# Side-chain replacements in a nanobody against a DUF5675 protein

The starting design is a 113-residue nanobody (VHH), modelled against a DUF5675 domain-containing protein from an unclassified Caudoviricetes virus. Every structure and effect on binding described here comes from computation rather than experiment.

Target sequence: MSSNPIVYLDRYPSTDQGTLGRLTLPNGVELATIELPDRDNKPRVSRILAGRYRCTKWSSKKFGNVWILHDTKGRSYILIHKGNVAGDTALGFKTHSAGCILVGLKAGLIWGQLAVTNSGSALRKCHEALDEYDEFYIQIEDF

Starting nanobody: QVQLQESGGGLVQAGGSLRLSCAASGNPVGFYLMGWYRQAPGKEREFVAAITLGGDTKYADSVKGRFTISRDNAKNTVYLQMNSLKPEDTAVYYCASIAFGYWGQGTQVTVSS

Residues are numbered sequentially along each chain, not by an antibody scheme. In the binder's CDR1, V29 rests on target L109 and L114, Y32 on target T15 and L20, and L33 on target Y12, P13 and F143. In CDR2, A50 and K58 meet target F143, while T52 meets target P13. In CDR3, I98 and A99 lie against target Y12, and F100 covers target L20, A107, G108 and L114.

Each trial alters the binder and is compared with the reference, the best design so far.

## Trial 1: Y to N at position 32, L to V at 33, I to T at 98, F to I at 100

The original residues together cover target Y12, P13, T15, L20, A107, G108, L114 and F143. Do these replacements leave predicted binding intact?

No, it is severely impaired, and no reliable pose emerges. Shrinking four contact residues probably removes too much packing, though none can be blamed individually.

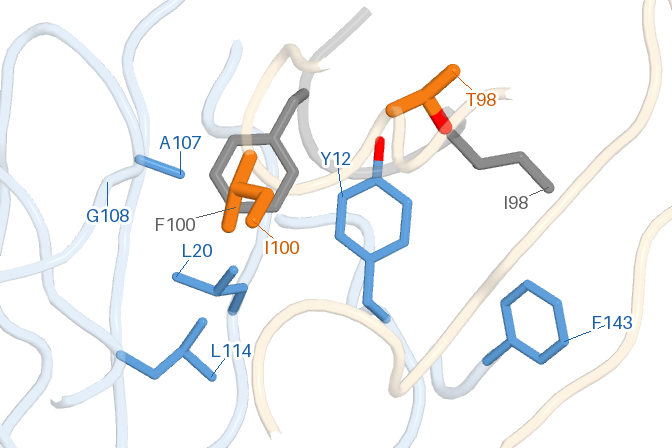
F to I at 100 and I to T at 98 near target Y12, L20 and L114, with old side chains gray, new ones orange and target residues blue. In every panel, a dashed line is a polar contact in that particular model; the text counts only contacts that most of the models share.

## Trial 2: Y to R at position 32, L to Y at 33

Binder Y32 lies on target T15 and L20, and its neighbour L33 on target Y12, P13 and F143. What is the impact on computed binding strength?

It falls sharply, and the binder's placement becomes uncertain. A charge at 32 or a bulky ring at 33 could each disturb this largely nonpolar contact.

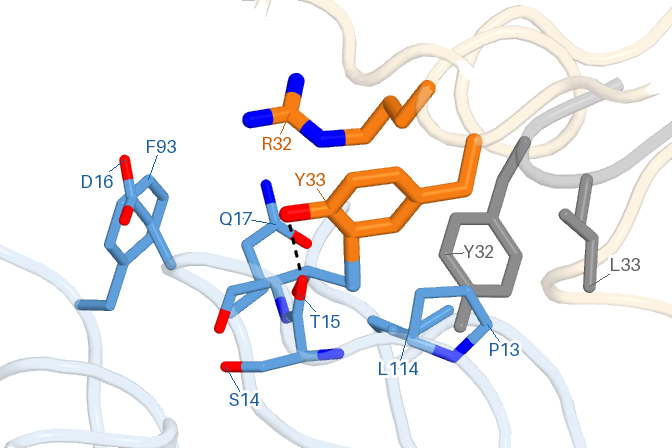
L to Y at 33 and Y to R at 32, with target P13, T15, Q17 and L114.

## Trial 3: G to L at position 30, I to D at 98

Binder G30, in CDR1, has no consistent partner, while I98 touches target Y12. Would you expect a stronger or weaker binder?

Much stronger, by prediction, and this becomes the reference. L30 now reaches target L109. D98 still lies against target Y12, adding a hydrogen bond to it and a salt bridge with target R22. Either the new nonpolar contact or the polar bonds could explain the gain.

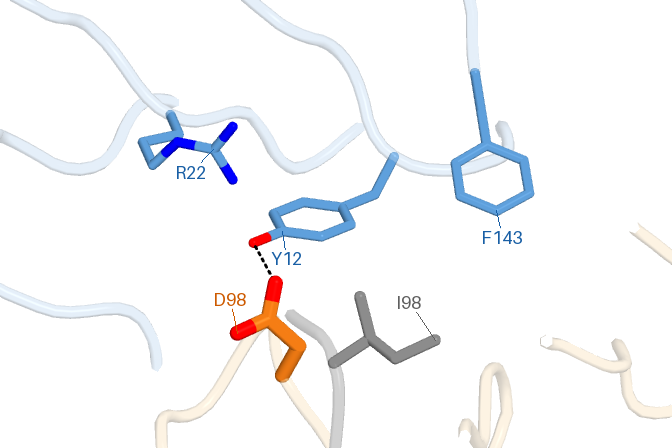
I to D at 98, with target Y12, R22 and F143.

## Trial 4: V to L at position 29

Binder V29 sits on two strand residues, target L109 and L114. How would leucine change modelled engagement?

It plainly strengthens engagement and is carried forward. L29 keeps target L109 and trades L114 for the loop residue Q17. Its extra length may bridge strand and loop better.

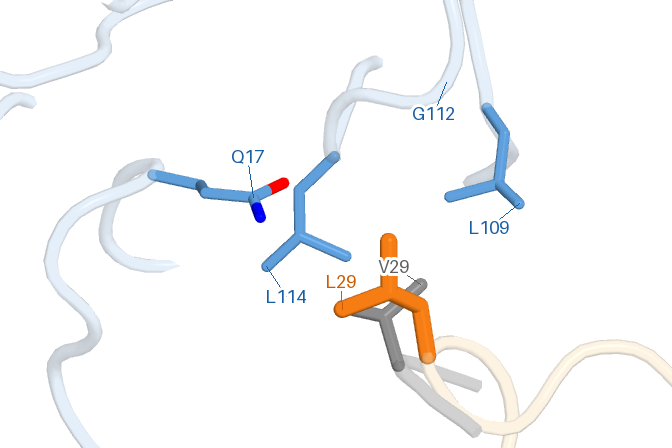
V to L at 29, among target Q17, L109, G112 and L114.

## Trial 5: N to F at position 27, L to F at 30, K to Y at 58, A to I at 99

In the reference, binder N27 and L30 both touch target L109, K58 meets target F143, and A99 meets target Y12. Does predicted binding survive these replacements?

No, it suffers badly, with no dependable pose. Three new rings and a branched side chain may crowd the interface, but their separate effects are unknown.

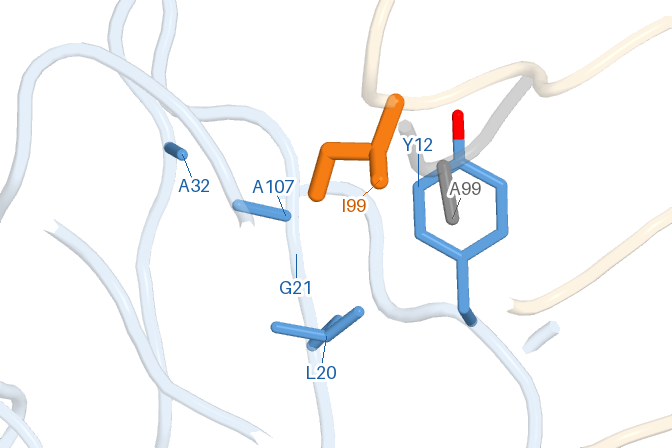
A to I at 99, with target Y12, L20 and A107.

## Trial 6: P to I at position 28, F to L at 31, D to S at 56, D to I at 98

Binder P28 and F31 in CDR1, and D56 in CDR2, have no lasting target contacts. D98 bonds with target Y12 and R22. What happens to computed binding strength?

It clearly increases, and all four replacements enter the reference. I28, L31 and S56 remain without regular partners, and I98 only rests on target Y12, so contacts do not explain the gain. The salt bridge appears dispensable here, which hints that L30 mattered in trial 3.

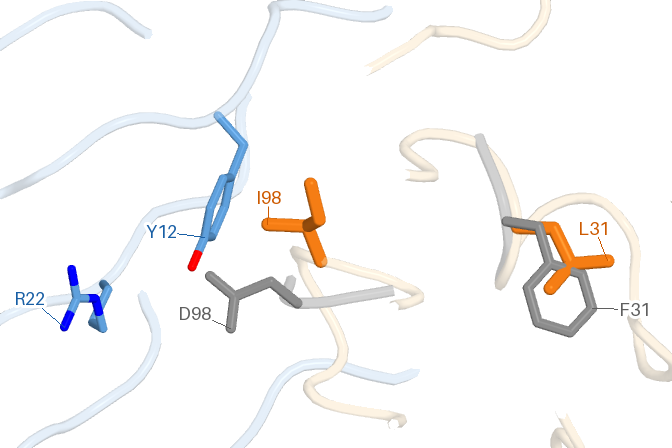
D to I at 98 and F to L at 31, with target Y12 and R22.

## Trial 7: T to Y at position 52

Binder T52 lies against P13 in a target loop. With tyrosine there, would you predict a stronger or weaker binder?

Much weaker in the model. Y52 still touches target P13 and gains no other partner. Aromatic rings often stack well on proline, but this one may be too large for the space.

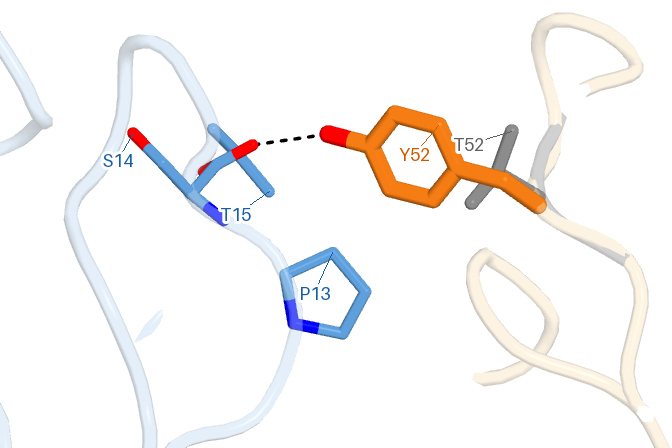
T to Y at 52, beside target P13, S14 and T15.

## Trial 8: Y to D at position 32

The binder's Y32 spans target T15 and L20. How would aspartate alter predicted engagement?

It weakens engagement greatly. D32 loses target L20 and only grazes T15. A short, charged side chain probably cannot replace the ring's broad packing surface.

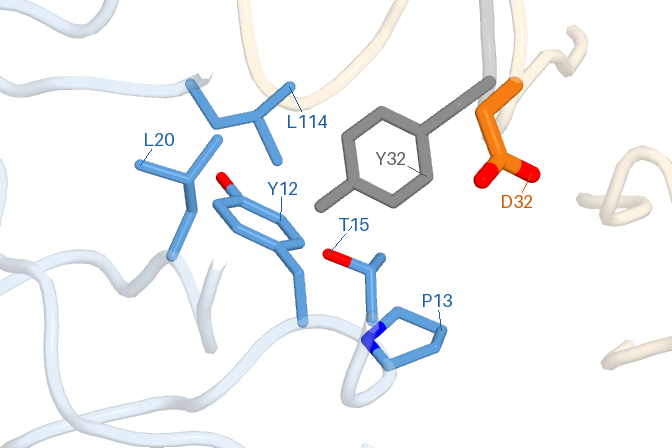
Y to D at 32, with target T15, L20 and L114.

## Trial 9: F to L at position 100

Binder F100 covers target L20, A107, G108 and L114, all in strands. Does leucine leave modelled binding intact?

Yes, essentially untouched, so the reference keeps F100. L100 holds target L20 and A107 while releasing the other two. Nonpolar contact with that pair may be enough.

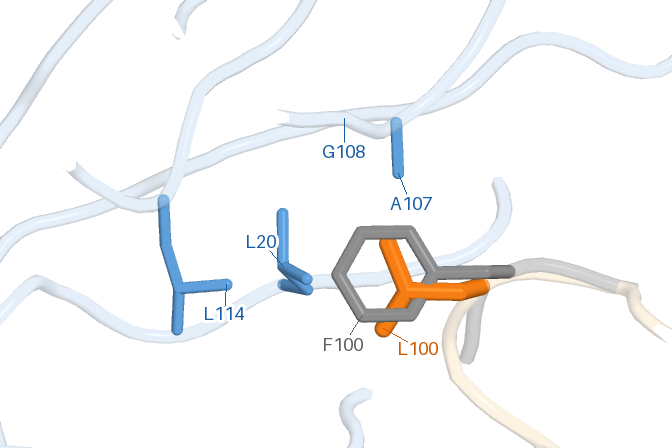
F to L at 100, over target L20, A107, G108 and L114.

## Trial 10: L to W at position 33

Binder L33 nestles among target Y12, P13 and the terminal F143. What does tryptophan do to predicted binding strength?

It lowers it steeply. W33 keeps target Y12 and P13, but both it and binder A50 lose target F143. The large ring seemingly displaces that residue.

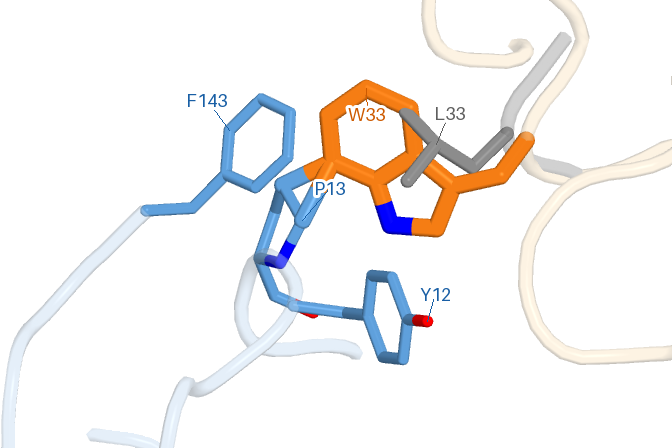
L to W at 33, with target Y12, P13 and F143.

## Trial 11: Y to I at position 32, T to S at 52, A to V at 99, F to L at 100

Binder Y32 touches target T15 and L20, T52 target P13, A99 target Y12, and F100 the strand patch around target L20. Would you expect the result to be stronger or weaker?

Far weaker, as computed. S52 and V99 keep their partners, but I32 swaps target L20 for L114, and L100 loses steady contact. Elsewhere, binder I28 gains target Q17 and L114, and L29 trades target Q17 for G108. Binder L30 leaves target L109, and A50 leaves target F143. The whole binder appears to shift, so a replacement tolerated alone, like L100, need not keep its contacts in company.

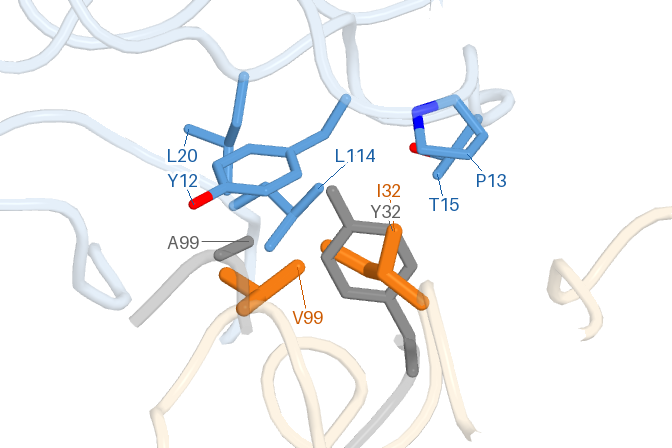
Y to I at 32 and A to V at 99, with target Y12, T15, L20 and L114.

## Trial 12: L to M at position 29

Binder L29 touches target Q17 and L109. How would methionine affect modelled engagement?

It leaves engagement about unchanged, and L29 stays. M29 keeps target Q17 and exchanges L109 for L114. A flexible nonpolar chain of similar size apparently serves as well.

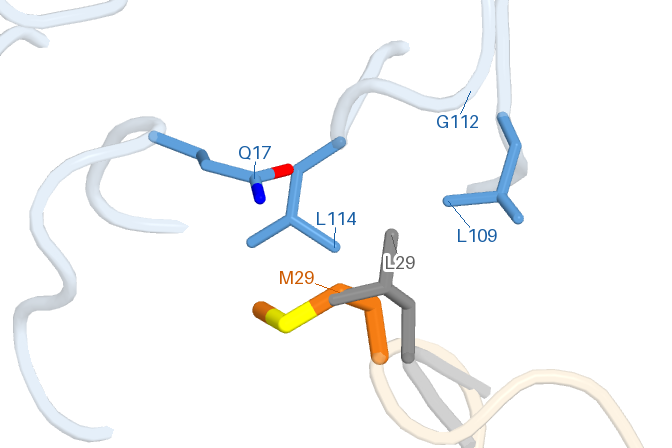
L to M at 29, among target Q17, L109, G112 and L114.

## Trial 13: N to A at position 27

Binder N27, in CDR1, leans on target L109. Does alanine preserve predicted binding?

Yes, with little difference, and the reference retains N27. A27 just brushes target L109, while binder A99 picks up target L20. The asparagine's contact may be minor, or the new one may compensate.

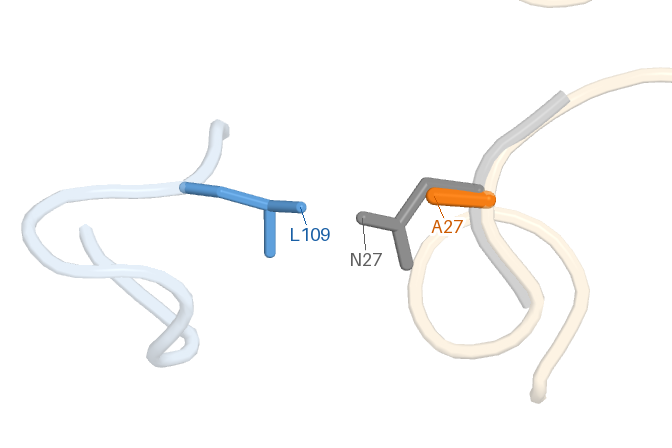
N to A at 27, next to target L109.

## Trial 14: L to I at position 33

Binder L33 contacts target Y12, P13 and F143. What is the impact of its isomer on computed binding strength?

A large decrease. I33 keeps target P13 and F143 but loses Y12. Isoleucine branches closer to the backbone, so shape seems to matter here beyond size or hydrophobicity. Like tryptophan, it holds only two of the three partners.

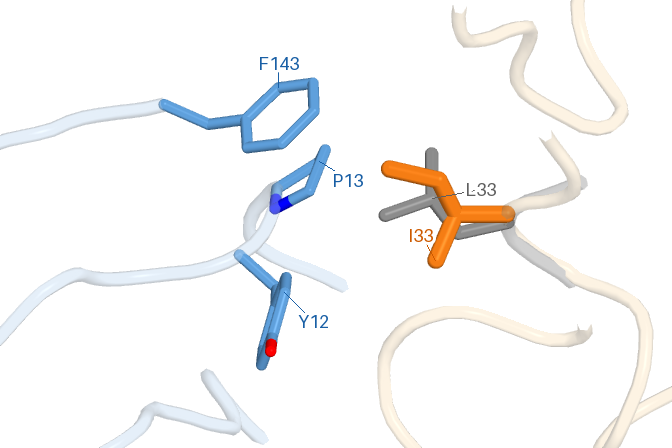
L to I at 33, with target Y12, P13 and F143.

## Trial 15: L to S at position 29, Y to H at 32, I to L at 98, F to L at 100

Binder L29 meets target Q17 and L109, Y32 target T15 and L20, I98 target Y12, and F100 the strand patch around target L20. Would you predict a stronger or weaker binder?

Far weaker by prediction, with no trustworthy pose. Smaller, more polar residues at 29 and 32 plausibly cost packing, although this trial cannot separate the four replacements.

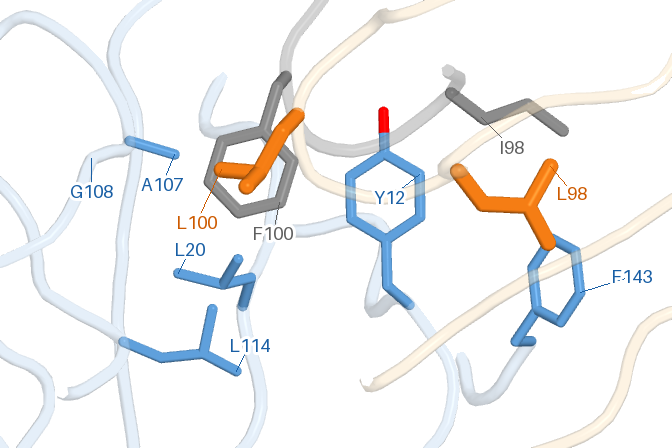
F to L at 100 and I to L at 98, with target Y12, L20, A107 and L114.

## Trial 16: L to F at position 29, L to N at 30

Both binder leucines touch target L109, and L29 also reaches target Q17. How would this pair change predicted engagement?

It plainly weakens engagement. F29 keeps only target Q17, N30 still touches target L109, and binder A99 gains target L20. Poorer nonpolar cover of target L109 is a likely cause, through either replacement.

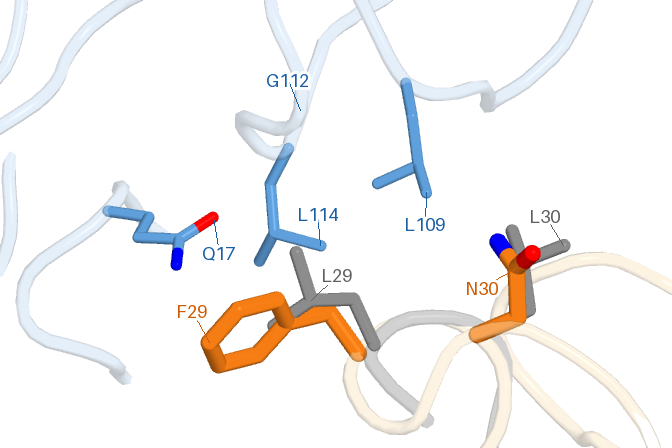
L to F at 29 and L to N at 30, with target Q17, L109 and L114.

## The final design and what the target wants

The best design comes from trial 6. It differs from the start by I28, L29, L30, L31 and S56, with position 98 back at isoleucine. Its predicted binding is far stronger than the start's, and its pose is modelled with confidence.

Final nanobody: QVQLQESGGGLVQAGGSLRLSCAASGNILLLYLMGWYRQAPGKEREFVAAITLGGSTKYADSVKGRFTISRDNAKNTVYLQMNSLKPEDTAVYYCASIAFGYWGQGTQVTVSS

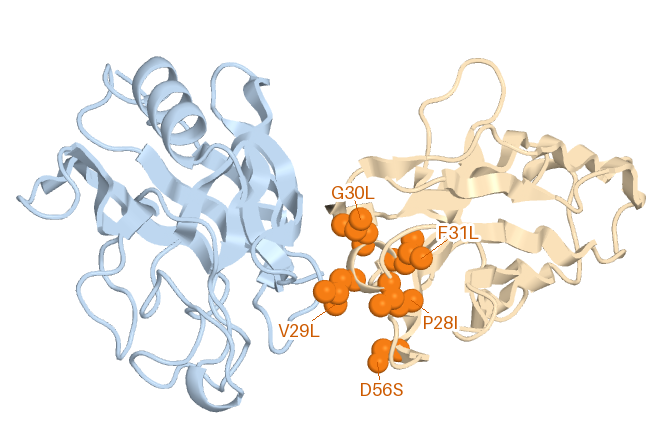
The whole final complex, with the target pale blue, the binder pale orange and side chains that differ from the start as orange spheres.

The predictions favor closely fitted, mostly nonpolar packing. Binder L33 is best kept among target Y12, P13 and F143, Y32 across target T15 and L20, and a compact T52 against target P13. Near target Q17 and L109, they favor leucine or methionine at binder position 29, probably with leucine at 30.

Binder position 100 accepts phenylalanine or, as a lone replacement, leucine over target L20 and A107, and position 27 tolerates alanine. Isoleucine at 98 suffices against target Y12 without a salt bridge. Binder A50, K58 and A99 complete the interface but are never tested alone.

The predictions argue against tryptophan or isoleucine at 33, aspartate at 32 and tyrosine at 52, and against replacing several of these contact residues at once.